# Designing a minibinder against a Paenibacillus sonchi substrate-binding domain protein

The surface covered by the binder consists of two exposed strand edges, the helices beside them and a proline-rich loop. It belongs to a substrate-binding domain-containing protein from Paenibacillus sonchi, possibly represented here by a single domain. The 84-residue minibinder pairs a strand with each edge and lays a helix across neighbouring nonpolar side chains. All structures and outcomes here are computed, so effects on binding are plausible predictions rather than measurements.

Target sequence: MDWEEWLLKLADISKPPPPLLVNWSSGVPDLYRAAHKLGLRIGEELRVMAADNTIQGHRLSLPALSCVEIPYVGMGEEAVRCVLKQIEGGAAPEAAGKIWLPAVLRAGESA

Starting binder sequence: SFLFIIEVEVDPEDLLEAIEFLLKAAKKDGNKQVVLVGFSLRYRITAAYDKETKKATIVVYDGEPSFLLTDDDDGKYKIEPFDD

The two are predicted to dock like this:
Amino acid sequence: MDWEEWLLKLADISKPPPPLLVNWSSGVPDLYRAAHKLGLRIGEELRVMAADNTIQGHRLSLPALSCVEIPYVGMGEEAVRCVLKQIEGGAAPEAAGKIWLPAVLRAGESA
Amino acid sequence: SFLFIIEVEVDPEDLLEAIEFLLKAAKKDGNKQVVLVGFSLRYRITAAYDKETKKATIVVYDGEPSFLLTDDDDGKYKIEPFDD
Repeated sequence: MDWEEWLLKLADISKPPPPLLVNWSSGVPDLYRAAHKLGLRIGEELRVMAADNTIQGHRLSLPALSCVEIPYVGMGEEAVRCVLKQIEGGAAPEAAGKIWLPAVLRAGESA
Repeated sequence: SFLFIIEVEVDPEDLLEAIEFLLKAAKKDGNKQVVLVGFSLRYRITAAYDKETKKATIVVYDGEPSFLLTDDDDGKYKIEPFDD
């Protein structure tokens, strides 16, 4: 993604630009760099939150990344447990299975 | 041919909390919009076992187009695609 092009497009919507919820925290370091090049201060003119924290941006980024922590390990563990139970049990669950795991909002400085 | 399908997902109410947090911040700036960049509102892992083929499948689904979300002040959100 070309963040500079994106940020220029956002500036056409409103001043200050609308806040961003970015699906992948892995894109945030490049976003921070692009904002710096354009003179946009993260957490002031441009508010940013990430929908994961895989880069540990809440701890490691300046300003600290506001994020939602997705329980990836727990989700993987539940998925494996469900498959193993199906292998061991041999029978369908009586209802279509959906398992909901909580996510945690971690407020930082970026939003 | 999957005999059983289980979906593991993040609770959508927790993701909605993140969106509402951002809308509050936007309103302080005189704005009522949030951009959802490359966003699925939830992460999903699908796990299934097919007893006939002895095949287990685990699929991680993630990623969607970007969207512009607007708070219309009548308790409803307007969601529309955000073009590149």

Each candidate carries substitutions in the binder and is compared with the current lead, initially the starting design.

## 1. D14S, L22K, I45L

With D14S, L22K and I45L, the candidate is inferior by the score and has no reliable pose. In the current lead, helix residue Asp14 hydrogen-bonds to the backbone of target Ala103, and strand residue Ile45 rests on target Met75. Binder Leu22, also in the helix, contacts target Pro19, Leu21 and Met49. A charged lysine may suit that nonpolar patch poorly, though any of the substitutions could be responsible.

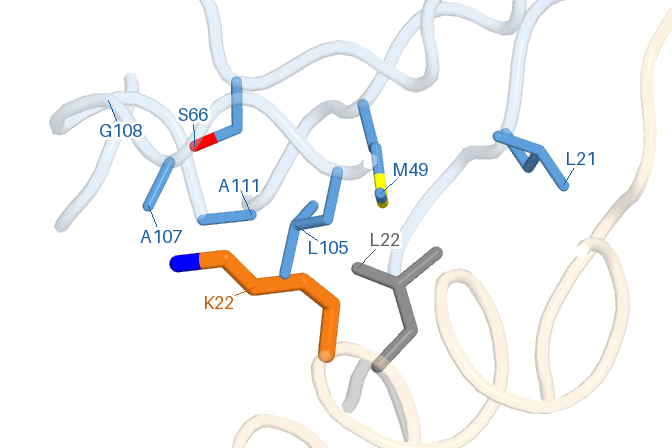
L22K near target Leu21, Met49 and Leu105, with the old side chain gray, the new one orange and target residues blue. In every panel, a dashed line is a polar contact in that particular model; some don't hold up in repeat predictions, and the text doesn't count them.

## 2. A26M, A47Q, K51E

The combination A26M, A47Q and K51E is inferior by the score, and its placement is uncertain. The binder's helix Ala26 and strand Ala47 lie against target Pro19 and Ala79, respectively, while loop Lys51 has no consistent partner. Methionine might crowd the proline, or glutamine might be too polar for the alanine.

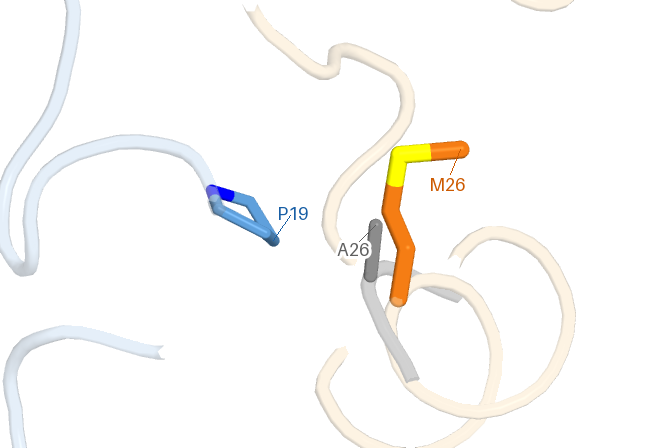
A26M beside target Pro19.

## 3. I6Q, L22A

I6Q with L22A is superior by the score and becomes the current lead. In the binder's first strand, Gln6 keeps isoleucine's contacts with target Cys82 and Ile99, reaches Ala96 and hydrogen-bonds to the Gly97 backbone. In the helix, Ala22 gives up leucine's nonpolar contacts and only grazes target Pro19. The new hydrogen bond may help, as may reduced crowding under the helix, but the two cannot be separated.

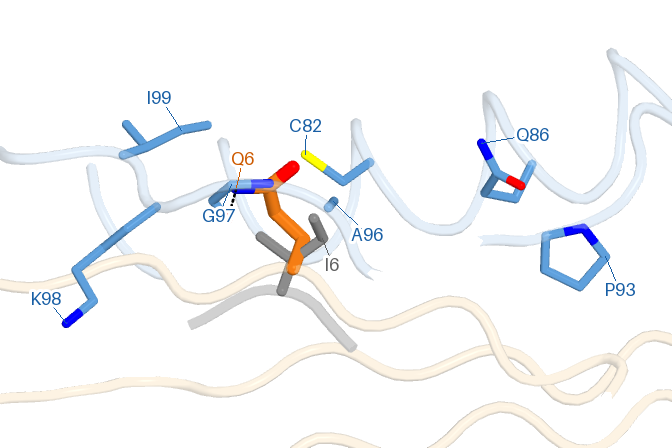
I6Q among target Cys82, Ala96, Gly97 and Ile99.

## 4. F21M, V35F

The candidate carrying F21M and V35F is inferior by the score, with no dependable model of the complex. Phe21 in the binder helix covers target Met49, Ser66, Leu105, Ala107 and Ala111, a broad patch that methionine may fill less well. Binder Val35, in the second strand, pairs with the backbone of target Pro19 and Leu21 and contacts Leu10, Pro18 and Leu20. A ring may be too bulky there.

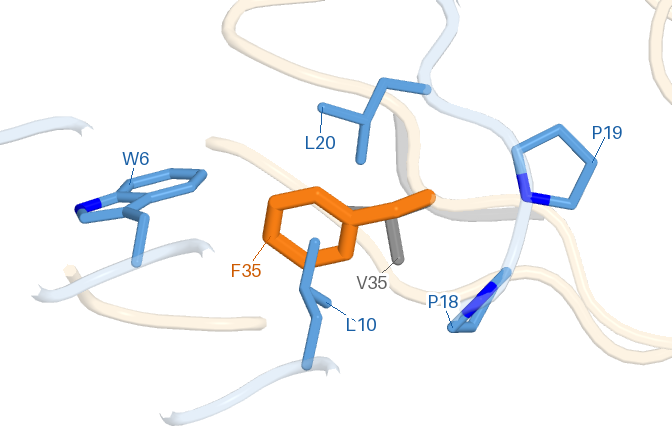
V35F near target Trp6, Leu10, Pro18 and Leu20.

## 5. D29E, Y43D, R44E

Together, D29E, Y43D and R44E are inferior by the score and leave the pose unresolved. Binder helix residue Asp29 forms a salt bridge with target Arg47, while strand residue Arg44 just brushes target Met75. The binder's loop Tyr43 hydrogen-bonds to the backbone of target Asn23 and Ala51 and lies against Trp24, Ile70 and Tyr72. Aspartate is probably too short to replace those contacts, and the added negative charge falls near target Asp52.

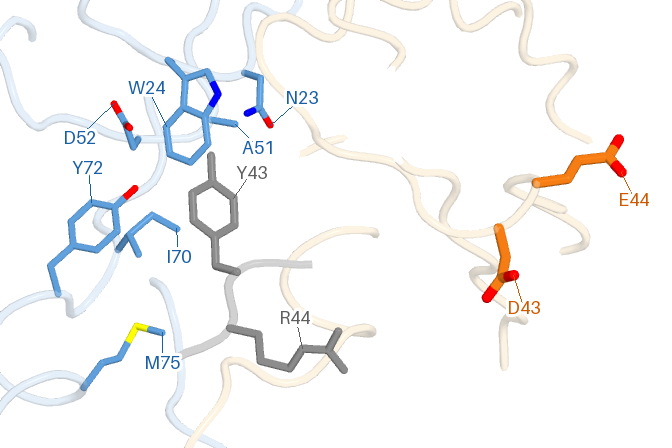
Y43D and R44E, laid onto the earlier design's pose, near target Asn23, Asp52, Tyr72 and Met75.

## 6. K51S

K51S alone is about level by the score, so the current lead stays. The binder's loop lysine hydrogen-bonds to the backbone of target Gly90 and Ala91. Serine makes no lasting contact, but binder Phe2 now settles against the same residues. The lysine's bonds appear dispensable.

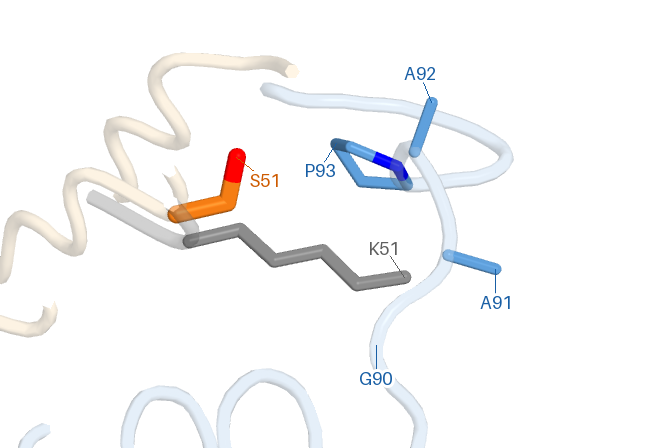
K51S near target Gly90 and Ala91.

## 7. F4V, E7Q, F82A

F4V, E7Q and F82A give a candidate that is inferior by the score and cannot be placed with confidence. In the binder's first strand, Phe4 contacts target Cys82, Gln86, Pro93 and Ala96, and Glu7 forms a salt bridge with target Lys98. Near the binder's C-terminus, Phe82 lies on target Trp6 and Ile13. Removing two rings and a charge pair plausibly costs contact, in unknown shares.

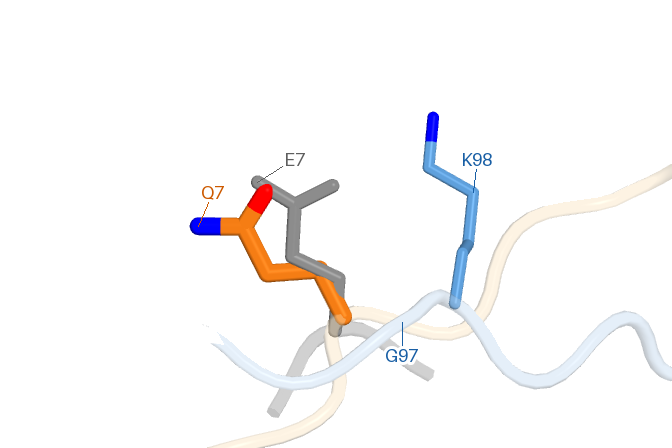
E7Q, laid onto the earlier design's pose, beside target Gly97 and Lys98.

## 8. S66A

By the score, S66A is inferior, and no trustworthy pose emerges. Binder Ser66 sits in a loop against target Trp6, and alanine removes only its hydroxyl. That contact does not explain the result, although the hydroxyl might support the loop's shape.

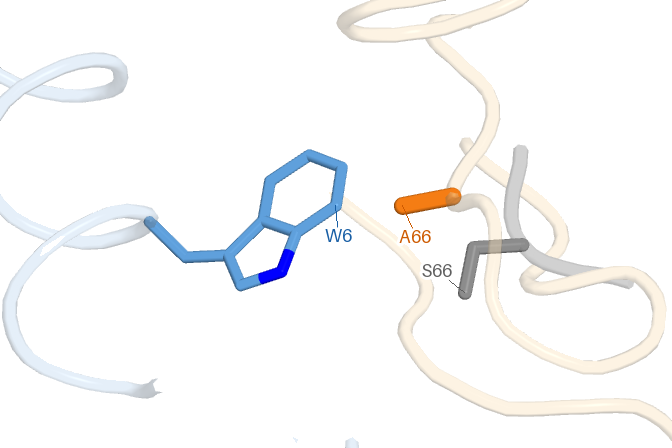
S66A beside target Trp6.

## 9. L15I, V34T, F82Y

The set L15I, V34T and F82Y is far inferior by the score, with the binder's position in doubt. Binder helix residue Leu15 only skims target Val68 and Ile70. The binder's strand Val34 rests on target Pro19, and its loop Phe82 on target Trp6 and Ile13. Threonine and tyrosine each bring a hydroxyl to a nonpolar contact, which may be costly, and isoleucine could disturb the helix.

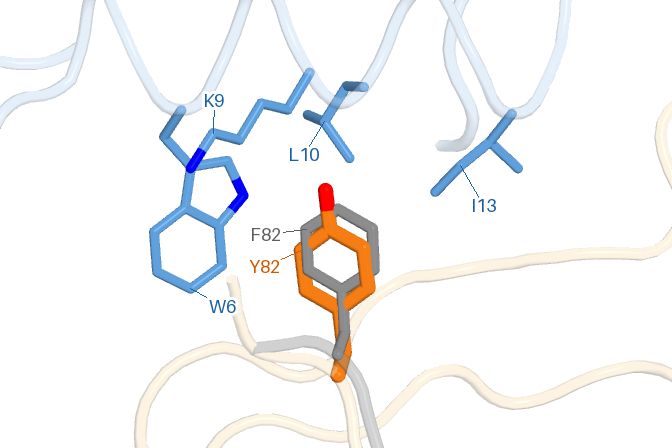
F82Y near target Trp6, Lys9, Leu10 and Ile13.

## 10. I19E, F21I, V35M

Combining I19E, F21I and V35M is far inferior by the score and yields no credible pose. In the binder helix, Ile19, which lightly touches target Leu21, becomes charged, and Phe21 loses the ring covering target Met49 and Leu105. In the second strand, methionine replaces Val35 beside target Leu10 and Leu20. As in candidate 4, binder positions 21 and 35 change together, so either or both may be sensitive.

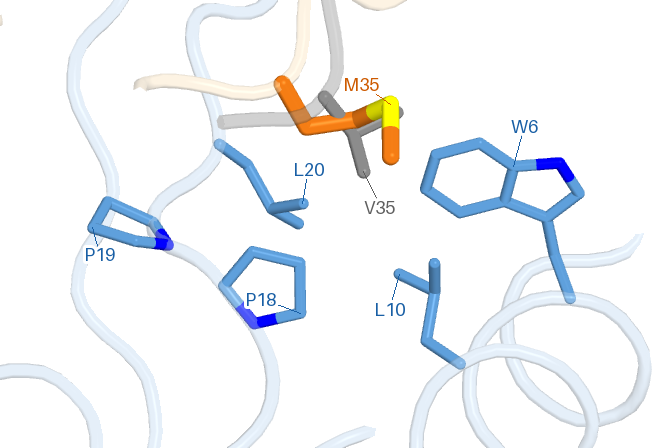
V35M near target Leu10, Pro18 and Leu20.

## 11. D11S, F39Q, D62N

With the loop substitutions D11S, F39Q and D62N, the design is inferior by the score and its docking is unclear. Binder Asp11 bonds to target Leu101 through the backbone, which serine could also do. Binder Phe39 lies on target Leu21 and Asn23, and binder Asp62 hydrogen-bonds to target Trp24. Losing the ring's nonpolar cover is one possible cause, and a weaker bond from neutral asparagine is another.

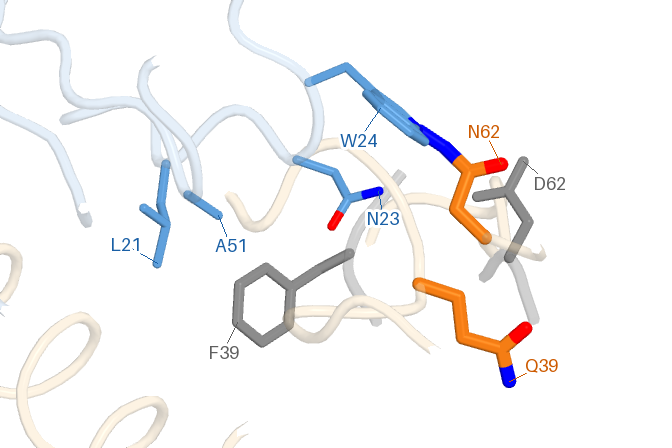
F39Q and D62N near target Leu21, Asn23 and Trp24.

## 12. D29R, A47P

The pair D29R and A47P is far inferior by the score, without a settled pose. Arginine at binder position 29 would turn the salt bridge with target Arg47 into a meeting of like charges. Proline at binder position 47, facing target Ala79, removes a backbone amide hydrogen and may distort the third strand. Either could account for the drop.

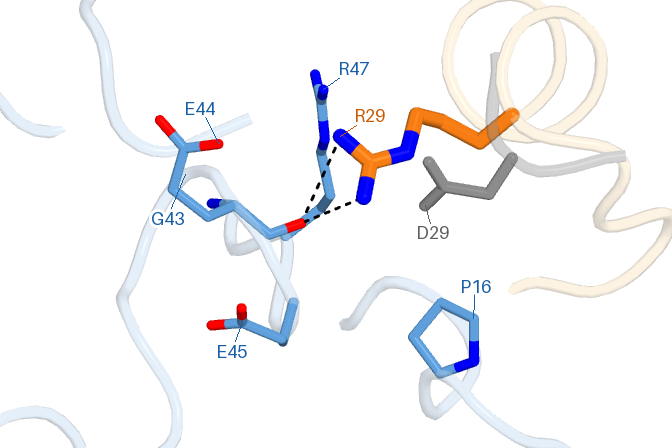
D29R near target Pro16, Glu44, Glu45 and Arg47.

## 13. L3H, E9Q, A47I

L3H, E9Q and A47I, all in strands, leave the design roughly unchanged by the score and are not carried forward. Binder position 3 has no stable target contact with either side chain. Binder Gln9 loses glutamate's salt bridge to target Lys98 but keeps its backbone bonds to Ile99 and Leu101, suggesting that strand pairing matters more here than charge. Binder Ile47 contacts target Ala79 as alanine does, so this site apparently tolerates a larger nonpolar group.

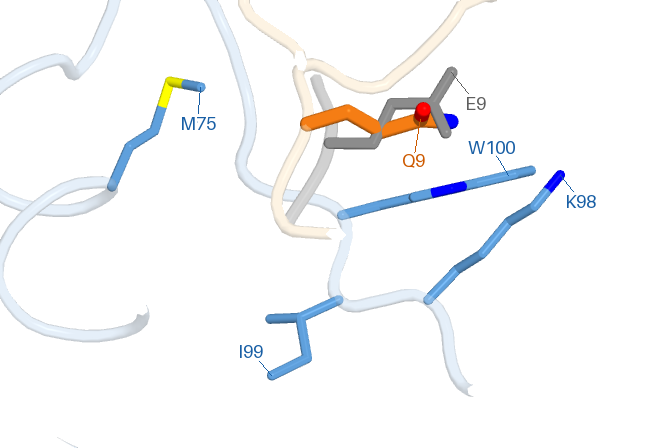
E9Q beside target Lys98, Ile99 and Trp100.

## 14. Y43R

Y43R by itself is far superior by the score and becomes the current lead. Like tyrosine, the binder's loop arginine contacts target Trp24, Ile70 and Tyr72 and bonds to the Ala51 backbone. It also hydrogen-bonds to the side chains of target Asn23 and Tyr72, although binder Asp62 loses its bond to target Trp24. Arginine probably suits this site because its long stem preserves packing while its tip donates hydrogen bonds and brings positive charge near target Asp52.

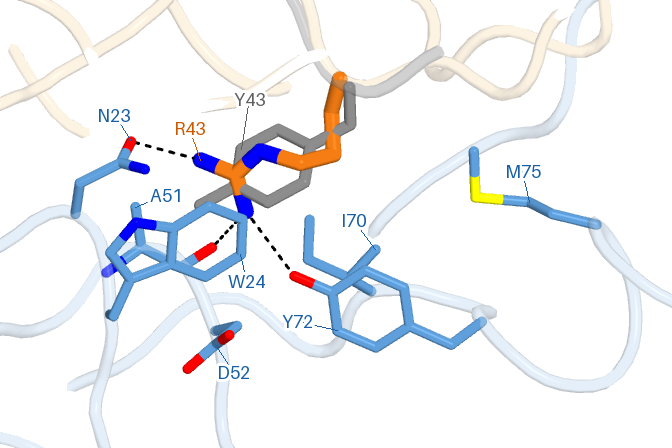
Y43R among target Asn23, Trp24, Asp52, Ile70 and Tyr72.

## 15. V35I

V35I is comparable by the score, and the current lead keeps valine. Binder Ile35 makes the same contacts with target Leu10, Pro18 and Leu20 and the same backbone bonds. The strand seems to accept either β-branched side chain, whereas phenylalanine and methionine appear in inferior candidates, alongside other substitutions.

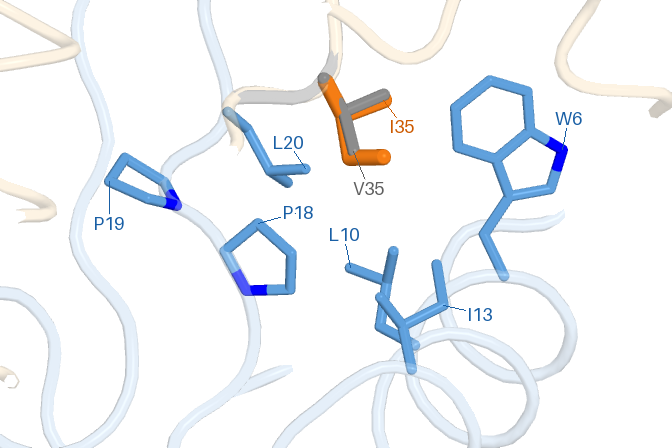
V35I near target Leu10, Pro18 and Leu20.

## 16. F4Y, R43Y

F4Y together with R43Y is far inferior by the score. In the binder's first strand, Tyr4 keeps phenylalanine's contact with target Gln86 but trades Cys82 for Ala92 and Pro93. Binder Tyr43 bonds to the backbone of target Asn23 and Ala51, losing arginine's side-chain bonds to Asn23 and Tyr72. Given candidate 14, this reversal likely explains much of the decline, leaving the effect of F4Y unclear.

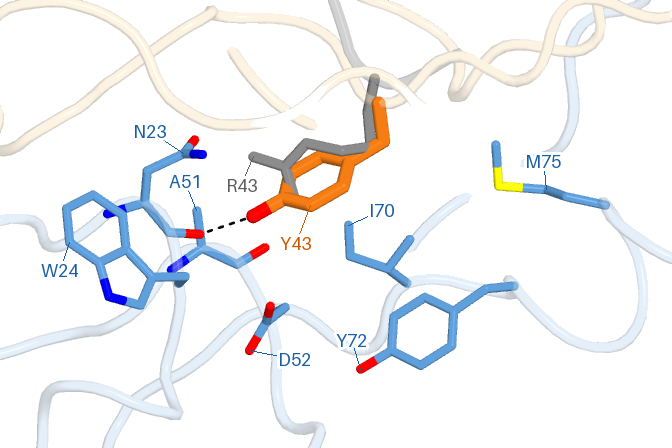
R43Y near target Asn23, Ala51, Asp52 and Tyr72.

## 17. E9A, P12I, Y49I

The candidate with E9A, P12I and Y49I is superior by the score and becomes the current lead. Binder Ala9 gives up the salt bridge to target Lys98 while preserving strand pairing. At the start of the binder helix, Ile12 takes over proline's contact with target Trp100. In the third strand, Ile49 contacts target Val83 and Ile87, where tyrosine meets Gln86 and Ile87, and binder Gln6 gains a hydrogen bond to target Gln86. A better nonpolar fit may contribute, but no substitution is isolated.

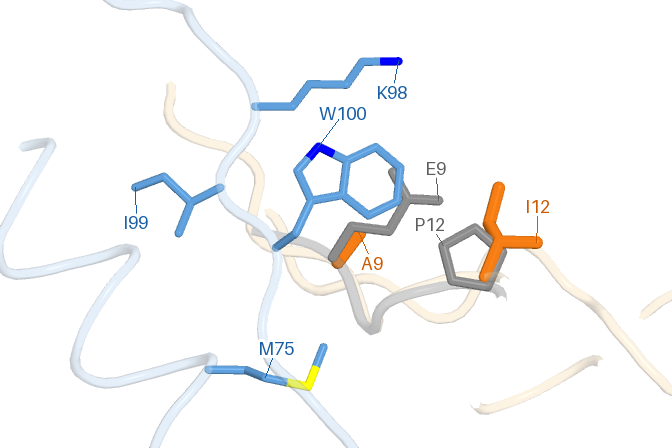
E9A and P12I near target Lys98, Ile99 and Trp100.

## What the target wants from a binder

The best design overall is candidate 17, which carries I6Q, E9A, P12I, L22A, Y43R and Y49I. It is far superior to the start by the score, and its interface is predicted with confidence.

Final binder sequence: SFLFIQEVAVDIEDLLEAIEFALKAAKKDGNKQVVLVGFSLRRRITAAIDKETKKATIVVYDGEPSFLLTDDDDGKYKIEPFDD

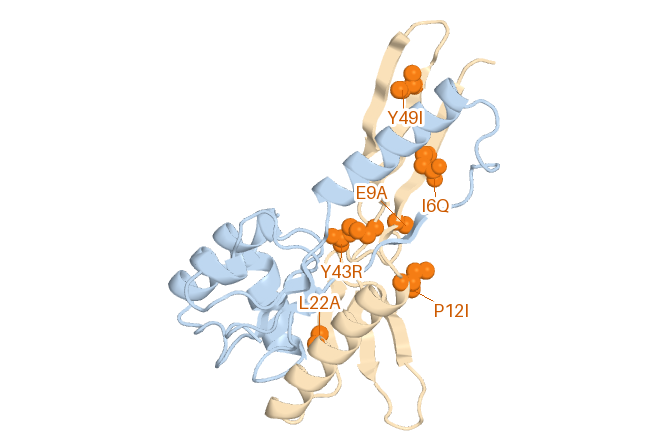
The final complex, with the target pale blue, the binder pale orange and side chains that differ from the start as orange spheres.

The predictions favor backbone pairing along both strand edges: binder positions 7, 9 and 11 with target Ile99 and Leu101, and binder positions 35 and 37 with target Pro19, Leu21 and Asn23. Valine or isoleucine suits position 35, while position 9 needs no charge.

The clearest predicted preference is arginine at binder position 43, which in the final model bonds to target Asn23 and Tyr72 and forms a salt bridge with Asp52. Evidence from combined substitutions also favors keeping the binder's Phe4, Phe21, Phe39 and Phe82, and its Asp29 opposite target Arg47. It likewise supports glutamine at binder position 6, alanine at 22 and isoleucine at 12 and 49.

The predictions argue against tyrosine or aspartate at binder position 43 and alanine in place of Ser66. More tentatively, they disfavor long or bulky side chains at 35, proline in the third strand, positive charge at 29, and polar groups on the binder's nonpolar contacts.